Target, a bacterial Clan AA aspartic protease (possibly a single domain of it): MGHVFAEIVLINPRKPDLESIKVKALVDTGALMLCIPEHIALQLELETESMREVSVADGRNKNVPYVGPIRVNFEKRFCFVGALVLGNEVLLGAVPMEDMDLVVSPSRREITADPSSPNIPHARVKSSNSHFSLLLQ

Starting design, an 84-residue minibinder: DDDDDDDEERRLLRKVLRALRENRSLLRLFRRILGTDDESDREYLLWRIREAVGLSSREYRMLREIFYDFFRRYRRRRRRRRRQ

Backbone model:
């Protein structure tokens, strides 16, 4: 099976004056999270939220920064996620795929949006009252 | 049946409200954002909550809809009071 790539735009939503970064991300359904190289994290001036221990291919454990938030745009869809600072290419993992309702088309080697799941939620509020009003006290 | 959806929403809100009460920096962020129209600030708060609670993608999208509606209503009520 060949590699699947997706053109995405990465944005630091806390620093809107910074130029966004357009990249071809490797779609990796075996990875959970968005992964970005250090130079992209630096260019976007992303802040480290925490350090995360990950297992690398040679069996060693490695502590890497978990940074964010990052706005990820793919076509007309978007999500806000964090990323592991790891490796030499951008990996589009399961979390951003699920957040944007994207699926891999194995026969076409591309990702597509799930046509039954719009990324822009409708305002359907039943009885979600002012539960948060208690926090204003 | 609407009861199942209401239960899921209630469980989500309970987790989120607990996180806001137990995390002073998160609660301060929530209160600060009430006074702003900045979408980036609201999306940042949602991300902070997601990470603090460990929300699934489904729960995150549900919370986002709830927050959009809450902030919209809150701004409308605040504008009406200022004009009186």
């Amino acid at each position: 099976m060949g590699h699947v790539f997706a053109e995405i735009v990465l944005i630091n939503p806390r620093k809107p004056d910074l130029e966004s970064i357009k990249v071809k991300a490797l779609v990796d359904t075996g990875a959970l999270m968005l992964c970005i190289p250090e130079h992209i994290a630096l260019q976007l001036e992303l802040e480290t939220e925490s350090m995360r221990e990950v297992s690398v291919a040679d069996g060693r454990n490695k502590n890497v920064p978990y940074v964010g938030p990052i706005r990820v745009n793919f076509e007309k869809r978007f999500c806000f996620v964090g990323a592991l600072v790891l490796g030499n290419e951008v990996l589009l993992g399961a979390v951003p795929m699920e957040d944007m309702d994207l699926v891999v088309s194995p026969s076409r080697r591309e990702i597509t949006a799930d046509p039954s799941s719009p990324n822009i939620p409708h305002a359907r509020v039943k009885s979600s009252n002012s539960h948060f009003s208690l926090l204003l006290q | 049946d609407d009861d199942d959806d209401d239960d899921e929403e209630r469980r989500l809100l309970r987790k989120v409200l607990r996180a806001l009460r137990e995390n002073r920096s998160l609660l301060r962020l929530f209160r600060r954002i009430l006074g702003t129209d900045d979408e980036s600030d609201r999306e940042y708060l949602l991300w902070r909550i997601r990470e603090a609670v460990g929300l699934s993608s489904r729960e995150y999208r549900m919370l986002r809809e709830i927050f959009y509606d809450f902030f919209r209503r809150y701004r409308r009520r605040r504008r009406r009071r200022r004009r009186q």

The target site included strand residues such as Arg71, Phe78 and Phe80, a helical patch at Glu98 and Asp99, a loop from Asn119 to Val125, and a C-terminal helix bearing His131, Phe132 and Leu135. Nothing was measured in a laboratory; every structure and effect described here was computed. The starting design, which could not be placed reliably on the target, served as the first working design.

## Trial 1

The combination p.Asp6Gln/p.Asp41Leu/p.Ile66Gln probably left the binder holding the target about as tightly as before. It removed negative charges from binder helices 1 and 3 and put an amide in place of a hydrophobic side chain in helix 4. Neither version had a dependable binding mode, so no contacts could be compared. The changes were not kept.

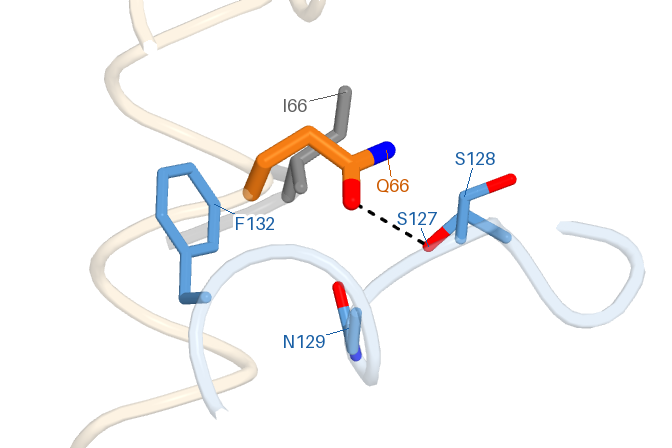
Binder change p.Ile66Gln near target Ser127, Ser128, Asn129 and Phe132, with the old side chain in gray, the new one in orange and target residues in blue. Throughout, dashed lines are the polar contacts of just the one model drawn; the text goes by what most predictions agree on, which may be fewer bonds.

## Trial 2

For predicted binding, p.Ser40Phe was about neutral. An aromatic ring replaced a small hydroxyl side chain in binder helix 3, but the binder's placement remained uncertain. The starting design was retained.

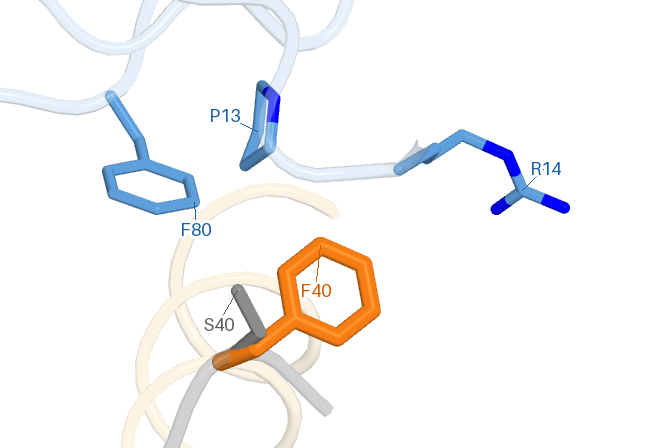
Binder change p.Ser40Phe with target Pro13, Arg14 and Phe80.

## Trial 3

The pair p.Leu13Val/p.Leu27Thr was expected to leave the complex essentially unchanged. Leucines in binder helices 1 and 2 became shorter, β-branched residues. With no settled complex on either side, the trial said little about these positions, and the pair was dropped.

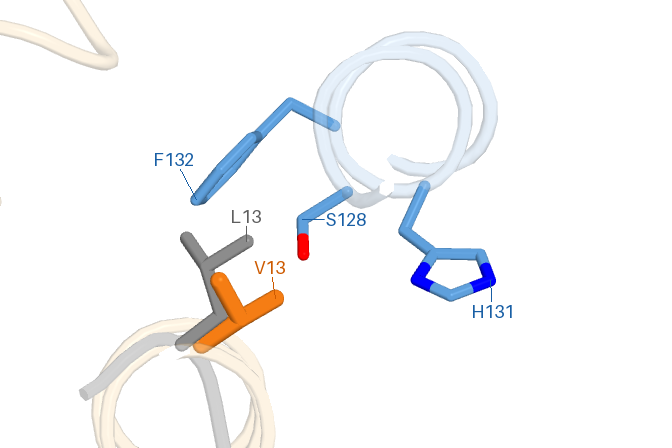
Binder change p.Leu13Val with target Ser128, His131 and Phe132.

## Trial 4

The next variant carried p.Arg10Asp/p.Ser40Asp/p.Arg61Lys, and the computed verdict was strongly stabilizing for binding. A defined complex appeared for the first time. In helix 3, binder Asp40 formed a salt bridge with target Arg71 and lay against target Phe80. In helix 4, binder Lys61 paired with target Asp101 and hydrogen-bonded to the backbone of target Glu98. Binder Asp10, in helix 1, only grazed target His131.

Complementary charges at two separate patches may have fixed the binder's orientation, although no single change could be credited. This variant became the working design.

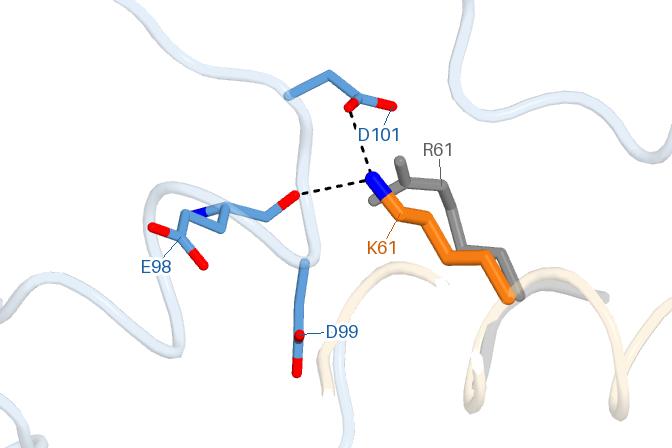
Binder change p.Arg61Lys with target Glu98, Asp99 and Asp101.

## Trial 5

Applied to this binder, p.Phe67Met yielded a tighter predicted complex. Both the old and the new side chain in helix 4 rested against target Phe132. Along the same helix, binder Arg64 gained a hydrogen bond to the backbone of target Asn119, and binder Arg64 and Tyr68 both reached target Pro121. Flexible methionine may have preserved the hydrophobic contact while letting the helix settle against the target loop. The change was carried forward.

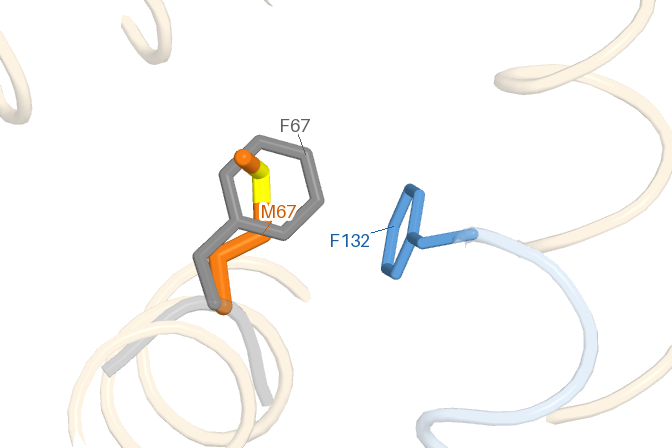
Binder change p.Phe67Met with target Phe132.

## Trial 6

The pair p.Arg21Lys/p.Arg50Leu was a probable large impairment of binding. Binder Arg21, in helix 1, had only skimmed target Leu134 and Leu135, whereas binder Arg50, in helix 3, had formed a salt bridge with target Asp99. The variant could no longer be positioned reliably. Lysine preserved the charge at 21 and leucine removed it at 50, making the lost salt bridge the likelier cause. Neither change was kept.

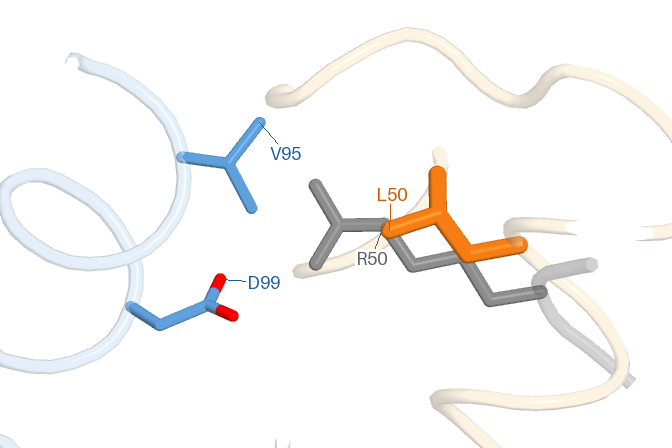
Binder change p.Arg50Leu with target Val95 and Asp99.

## Trial 7

The pair p.Asp2Tyr/p.Ile66Trp probably left the binder holding the target less tightly. Binder position 2 made no persistent contact in either form. In helix 4, binder Ile66 had touched target Phe132, and tryptophan extended this to target Val125 and Asn129.

Nearby contacts shifted. Binder Phe30 moved from target Phe132 to Leu136, binder Leu13 left target His131, and binder Glu9 lost its hydrogen bond to target Ser128, while binder Val16 and Arg21 gained contacts with target Phe132 and Leu135, respectively. The bulky indole may have disturbed the fit around the target's C-terminal helix. The working design stayed as it was.

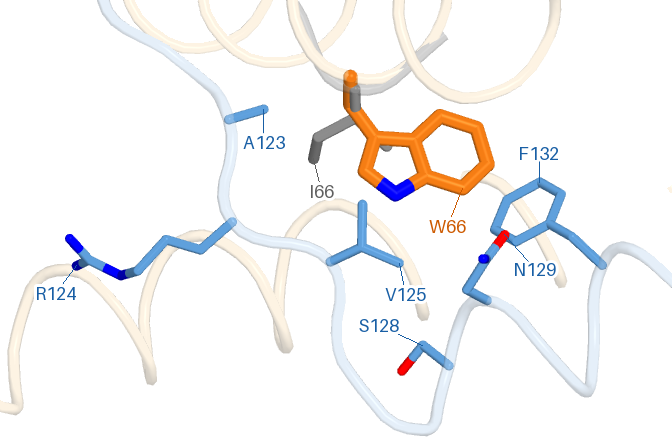
Binder change p.Ile66Trp with target Ala123, Arg124, Val125, Ser128, Asn129 and Phe132.

## Trial 8

For modelled binding, p.Leu13Met was roughly neutral. Methionine in binder helix 1 covered target His131 and Phe132 just as leucine had, suggesting that either medium-sized hydrophobic side chain suited this surface. Leucine was retained.

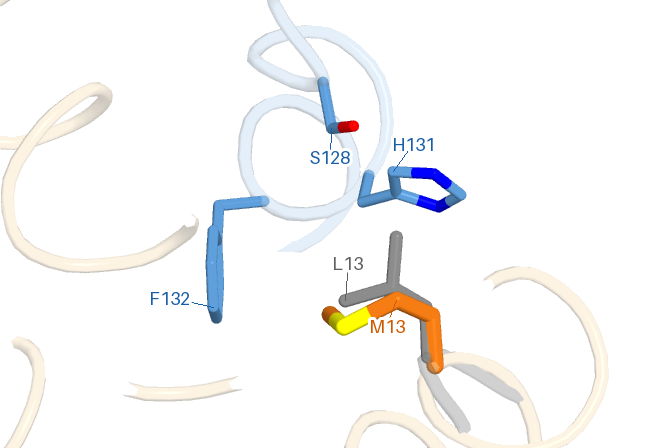
Binder change p.Leu13Met with target Ser128, His131 and Phe132.

## Trial 9

The pair p.Glu65Val/p.Ile66His was expected to strengthen the complex. In helix 4, binder Val65 kept the contact with target Pro121 but gave up glutamate's salt bridge to target Arg124. Binder His66 lay against target Val125 and Ser128, whereas isoleucine had faced Phe132.

Binder Lys61, Asp69 and Phe70 gained contacts with target Asp99, Val125 and Ser133, respectively. Binder Glu9 lost its links to target Arg124 and Ser128, and binder Arg73 left target Ser127. Better seating of helix 4 apparently outweighed the lost salt bridges. Valine plausibly suited the nonpolar proline ring, and histidine, smaller and more polar than tryptophan, the junction of loop and helix. Their effects were not separated, and both entered the working design.

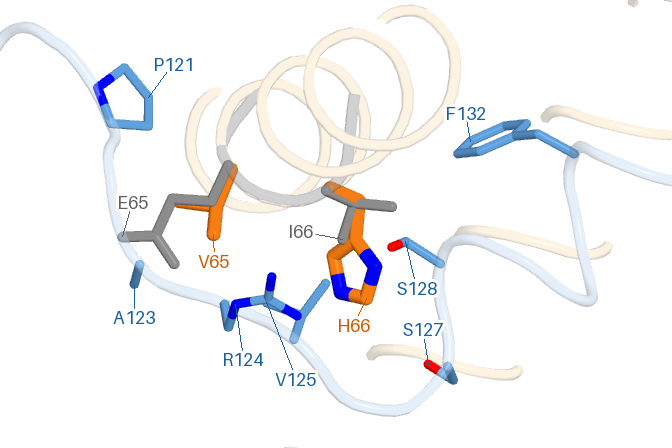
Binder changes p.Glu65Val/p.Ile66His with target Pro121, Ala123, Arg124, Val125, Ser127, Ser128 and Phe132.

## Trial 10

This variant carried p.Glu43Gly/p.Tyr68Asn, and the computed verdict was about neutral for binding. Binder Glu43, in helix 3, had lain across target Phe78 and Phe80; glycine only brushed Phe80. Binder Tyr68, in helix 4, had covered target Ile120 and Pro121, while asparagine found no lasting partner.

Binder Arg64 left target Asn119 and Pro121, and binder Leu17 left target Phe132. However, binder Tyr60 and Arg64 formed hydrogen bonds to the backbone of target Phe80 and Phe78, respectively, which may have offset the losses. The pair was not adopted.

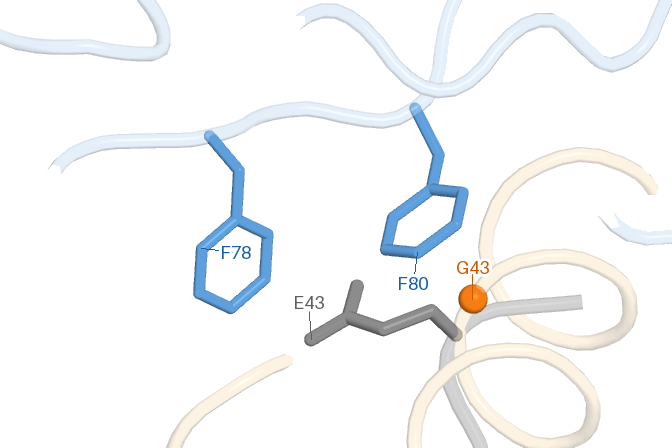
Binder change p.Glu43Gly with target Phe78 and Phe80.

## Trial 11

Applied together, p.Trp47Thr/p.Ser57Lys/p.Arg73Asp yielded a much looser predicted binder, with no well-defined placement. Binder Trp47, in helix 3, had spanned target Glu49, Gly68, Pro69, Phe80 and Val81, a surface far too broad for threonine. In helix 4, binder Ser57 had hydrogen-bonded to target Asp99, and binder Arg73 had sat near the like charge of target Arg124.

The new lysine and aspartate looked electrostatically reasonable, so loss of the indole was the leading suspect, though crowding at position 57 remained possible. The set was discarded.

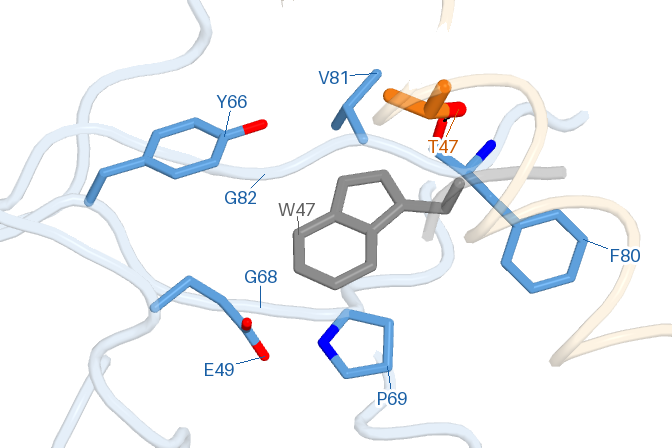
Binder change p.Trp47Thr with target Glu49, Tyr66, Gly68, Pro69, Phe80, Val81 and Gly82.

## Trial 12

The pair p.Arg50Gln/p.Tyr68Ile was a probable severe impairment, leaving no dependable model of the complex. Neutral glutamine could not reproduce the salt bridge from binder Arg50 to target Asp99, and isoleucine replaced the binder ring that had covered target Ile120 and Pro121. Because loss of that ring had been tolerated in trial 10, position 50 was the more plausible cause. The working design was retained.

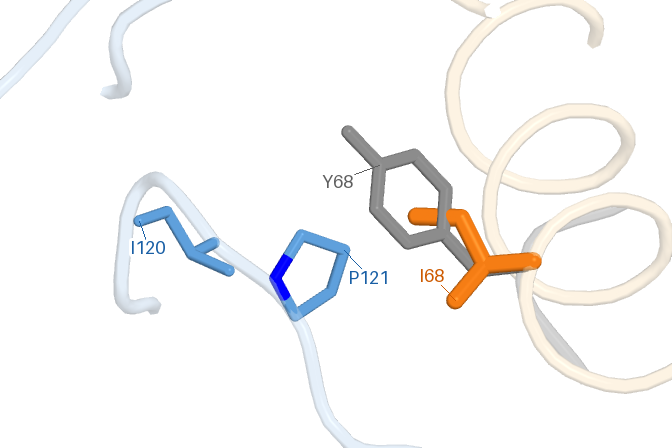
Binder change p.Tyr68Ile with target Ile120 and Pro121.

## Trial 13

The combination p.Leu27Phe/p.Gly35Glu/p.Met62Ile probably left binding about as tight as before. In helix 2, binder Phe27 met target Leu135 as leucine had. Binder positions 35, in a loop, and 62, in helix 4, had no stable target contact before or after. Binder Val16 gained target Phe132, while binder Arg31 lost its hydrogen bond to the backbone of target Leu135. The larger hydrophobic side chain seemed to be accommodated without benefit, and the changes were not kept.

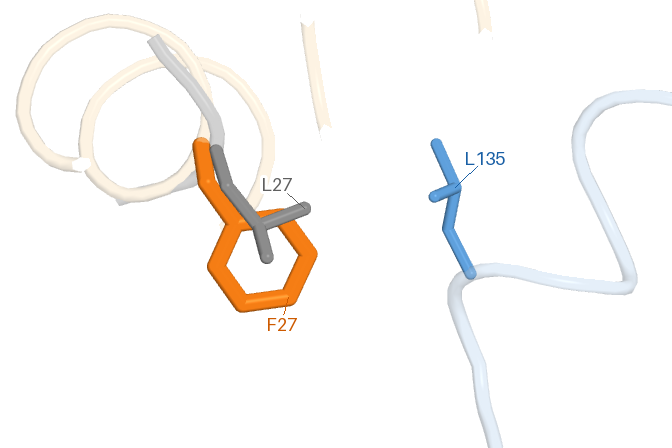
Binder change p.Leu27Phe with target Leu135.

## Trial 14

For predicted binding, p.Arg50Gln/p.Arg64Tyr was strongly detrimental, and the binder's position again became uncertain. Binder Arg50 had paired with target Asp99, while binder Arg64 had hydrogen-bonded to the backbone of target Asn119 and rested on target Pro121. Every variant lacking Arg50 had now lost its defined complex, which pointed to that salt bridge, although each carried a second change. The pair was discarded.

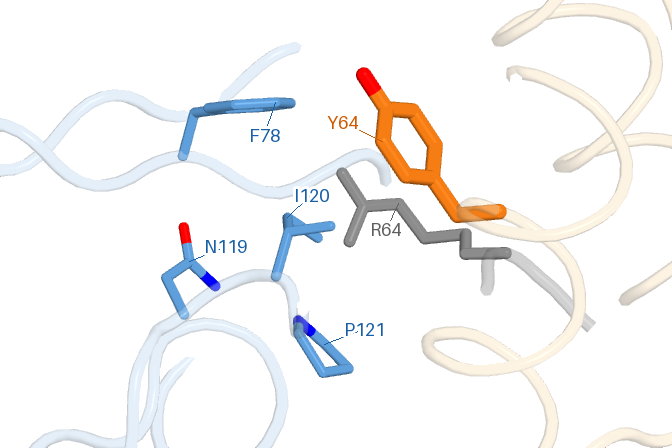
Binder change p.Arg64Tyr with target Phe78, Asn119, Ile120 and Pro121.

## Trial 15

The combination p.Leu17Phe/p.Phe30Trp/p.Arg31Gln was expected to weaken the complex. In helix 1, binder Leu17 had contacted target His131, Phe132 and Leu135; phenylalanine reached Leu134 and Leu135 instead. In helix 2, binder Trp30 added target Phe132 to the existing Leu135 contact, while binder Gln31 only grazed Leu135, without arginine's backbone hydrogen bond.

Binder Phe70 and Arg72 lost contact with target Ser133 and His122, respectively, although a like-charge approach between binder Glu51 and target Glu49 also disappeared. The Arg31 bond had been lost without evident cost in trial 13, so crowding by the larger side chains seemed the better explanation. None of the changes was kept.

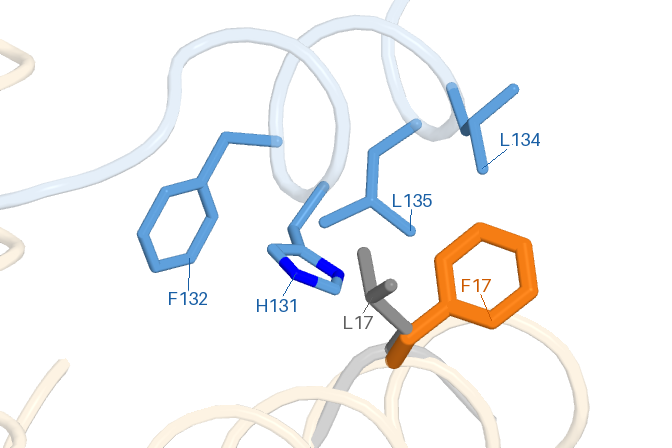
Binder change p.Leu17Phe with target His131, Phe132, Leu134 and Leu135.

## Trial 16

This variant carried p.Asp40Tyr/p.Asp41Glu, and the computed verdict was destabilizing for binding. In helix 3, binder Tyr40 kept the contact with target Phe80 and added target Pro13, but lacked aspartate's salt bridge to target Arg71. Binder position 41 remained acidic and had no steady partner. The added ring contact apparently did not repay the lost charge pair, and the working design was retained.

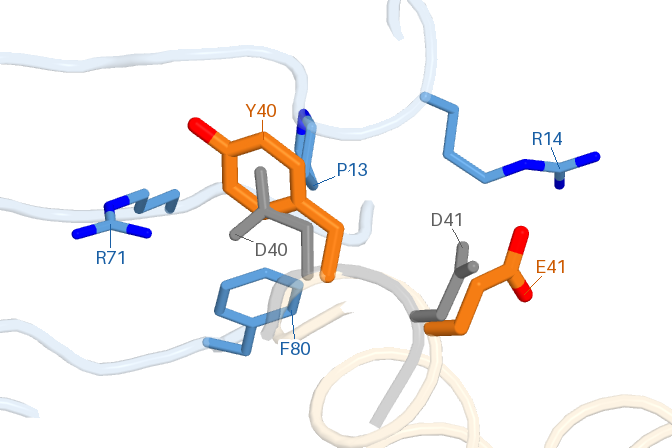
Binder changes p.Asp40Tyr/p.Asp41Glu with target Pro13, Arg14, Arg71 and Phe80.

## Trial 17

Applied together, p.Leu17Ile/p.Lys61Pro/p.Met67Gln yielded a far looser predicted binder that could not be docked with confidence. Binder Leu17 had contacted target His131, Phe132 and Leu135, and isoleucine altered its shape. Proline removed the interactions of binder Lys61 with target Glu98, Asp99 and Asp101 and may have distorted helix 4. Glutamine put a polar group where binder Met67 had met target Phe132. Any of these could have contributed, and the set was discarded.

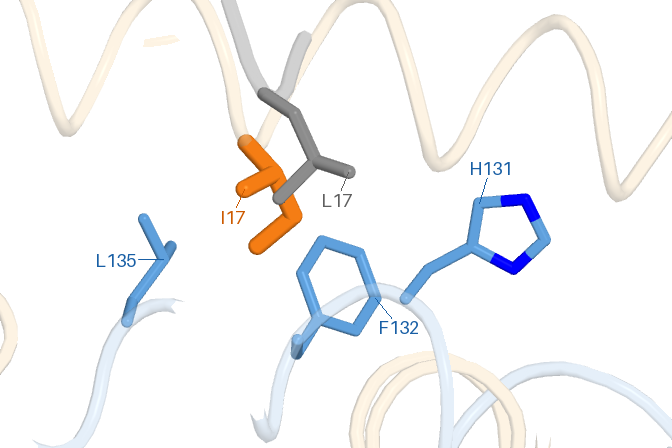
Binder change p.Leu17Ile, laid onto the earlier design's pose, with target His131, Phe132 and Leu135.

## Final design

The best design overall was that of trial 9, carrying p.Arg10Asp/p.Ser40Asp/p.Arg61Lys/p.Glu65Val/p.Ile66His/p.Phe67Met. Its interface was confidently modelled, and it was predicted to bind far better than the starting design.

Final sequence: DDDDDDDEEDRLLRKVLRALRENRSLLRLFRRILGTDDEDDREYLLWRIREAVGLSSREYKMLRVHMYDFFRRYRRRRRRRRRQ

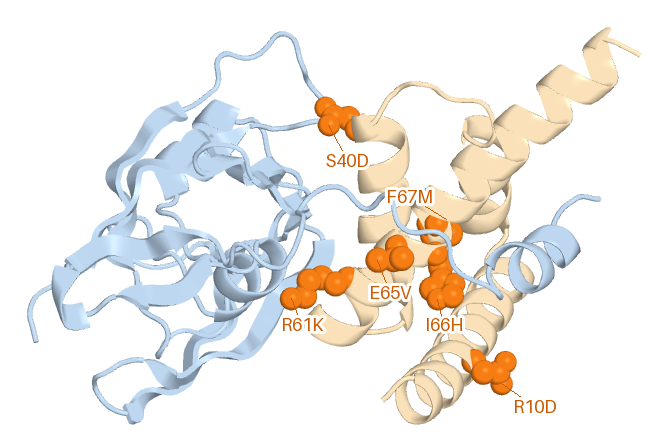
The whole final complex, with the target in pale blue, the binder in pale orange and side chains that differ from the start as orange spheres.

## What the predictions favored

The predictions favored matched charges at two target patches. The acidic Glu98–Asp101 patch was served by binder Arg50 and Lys61, with a hydrogen bond from Ser57, and target Arg71 by binder Glu39 and Asp40. A broad aromatic side chain, binder Trp47, covered the surface around target Pro69 and Phe80.

Around target His131, Phe132 and Leu135, the models favored medium-sized hydrophobic residues: binder Leu or Met at 13, Leu at 17 and Met at 67, with Leu or Phe tolerated at 27. Along target Pro121 to Ser128, they favored binder Val65 and His66 as a pair.

Changes to avoid, mostly inferred from combined variants, were removing the charge at binder positions 40 or 50, shrinking Trp47, and placing proline at 61 or a polar residue at 67. Larger rings at binder positions 17, 30 and 66 also accompanied weaker predicted binding, even where they reached more of the target.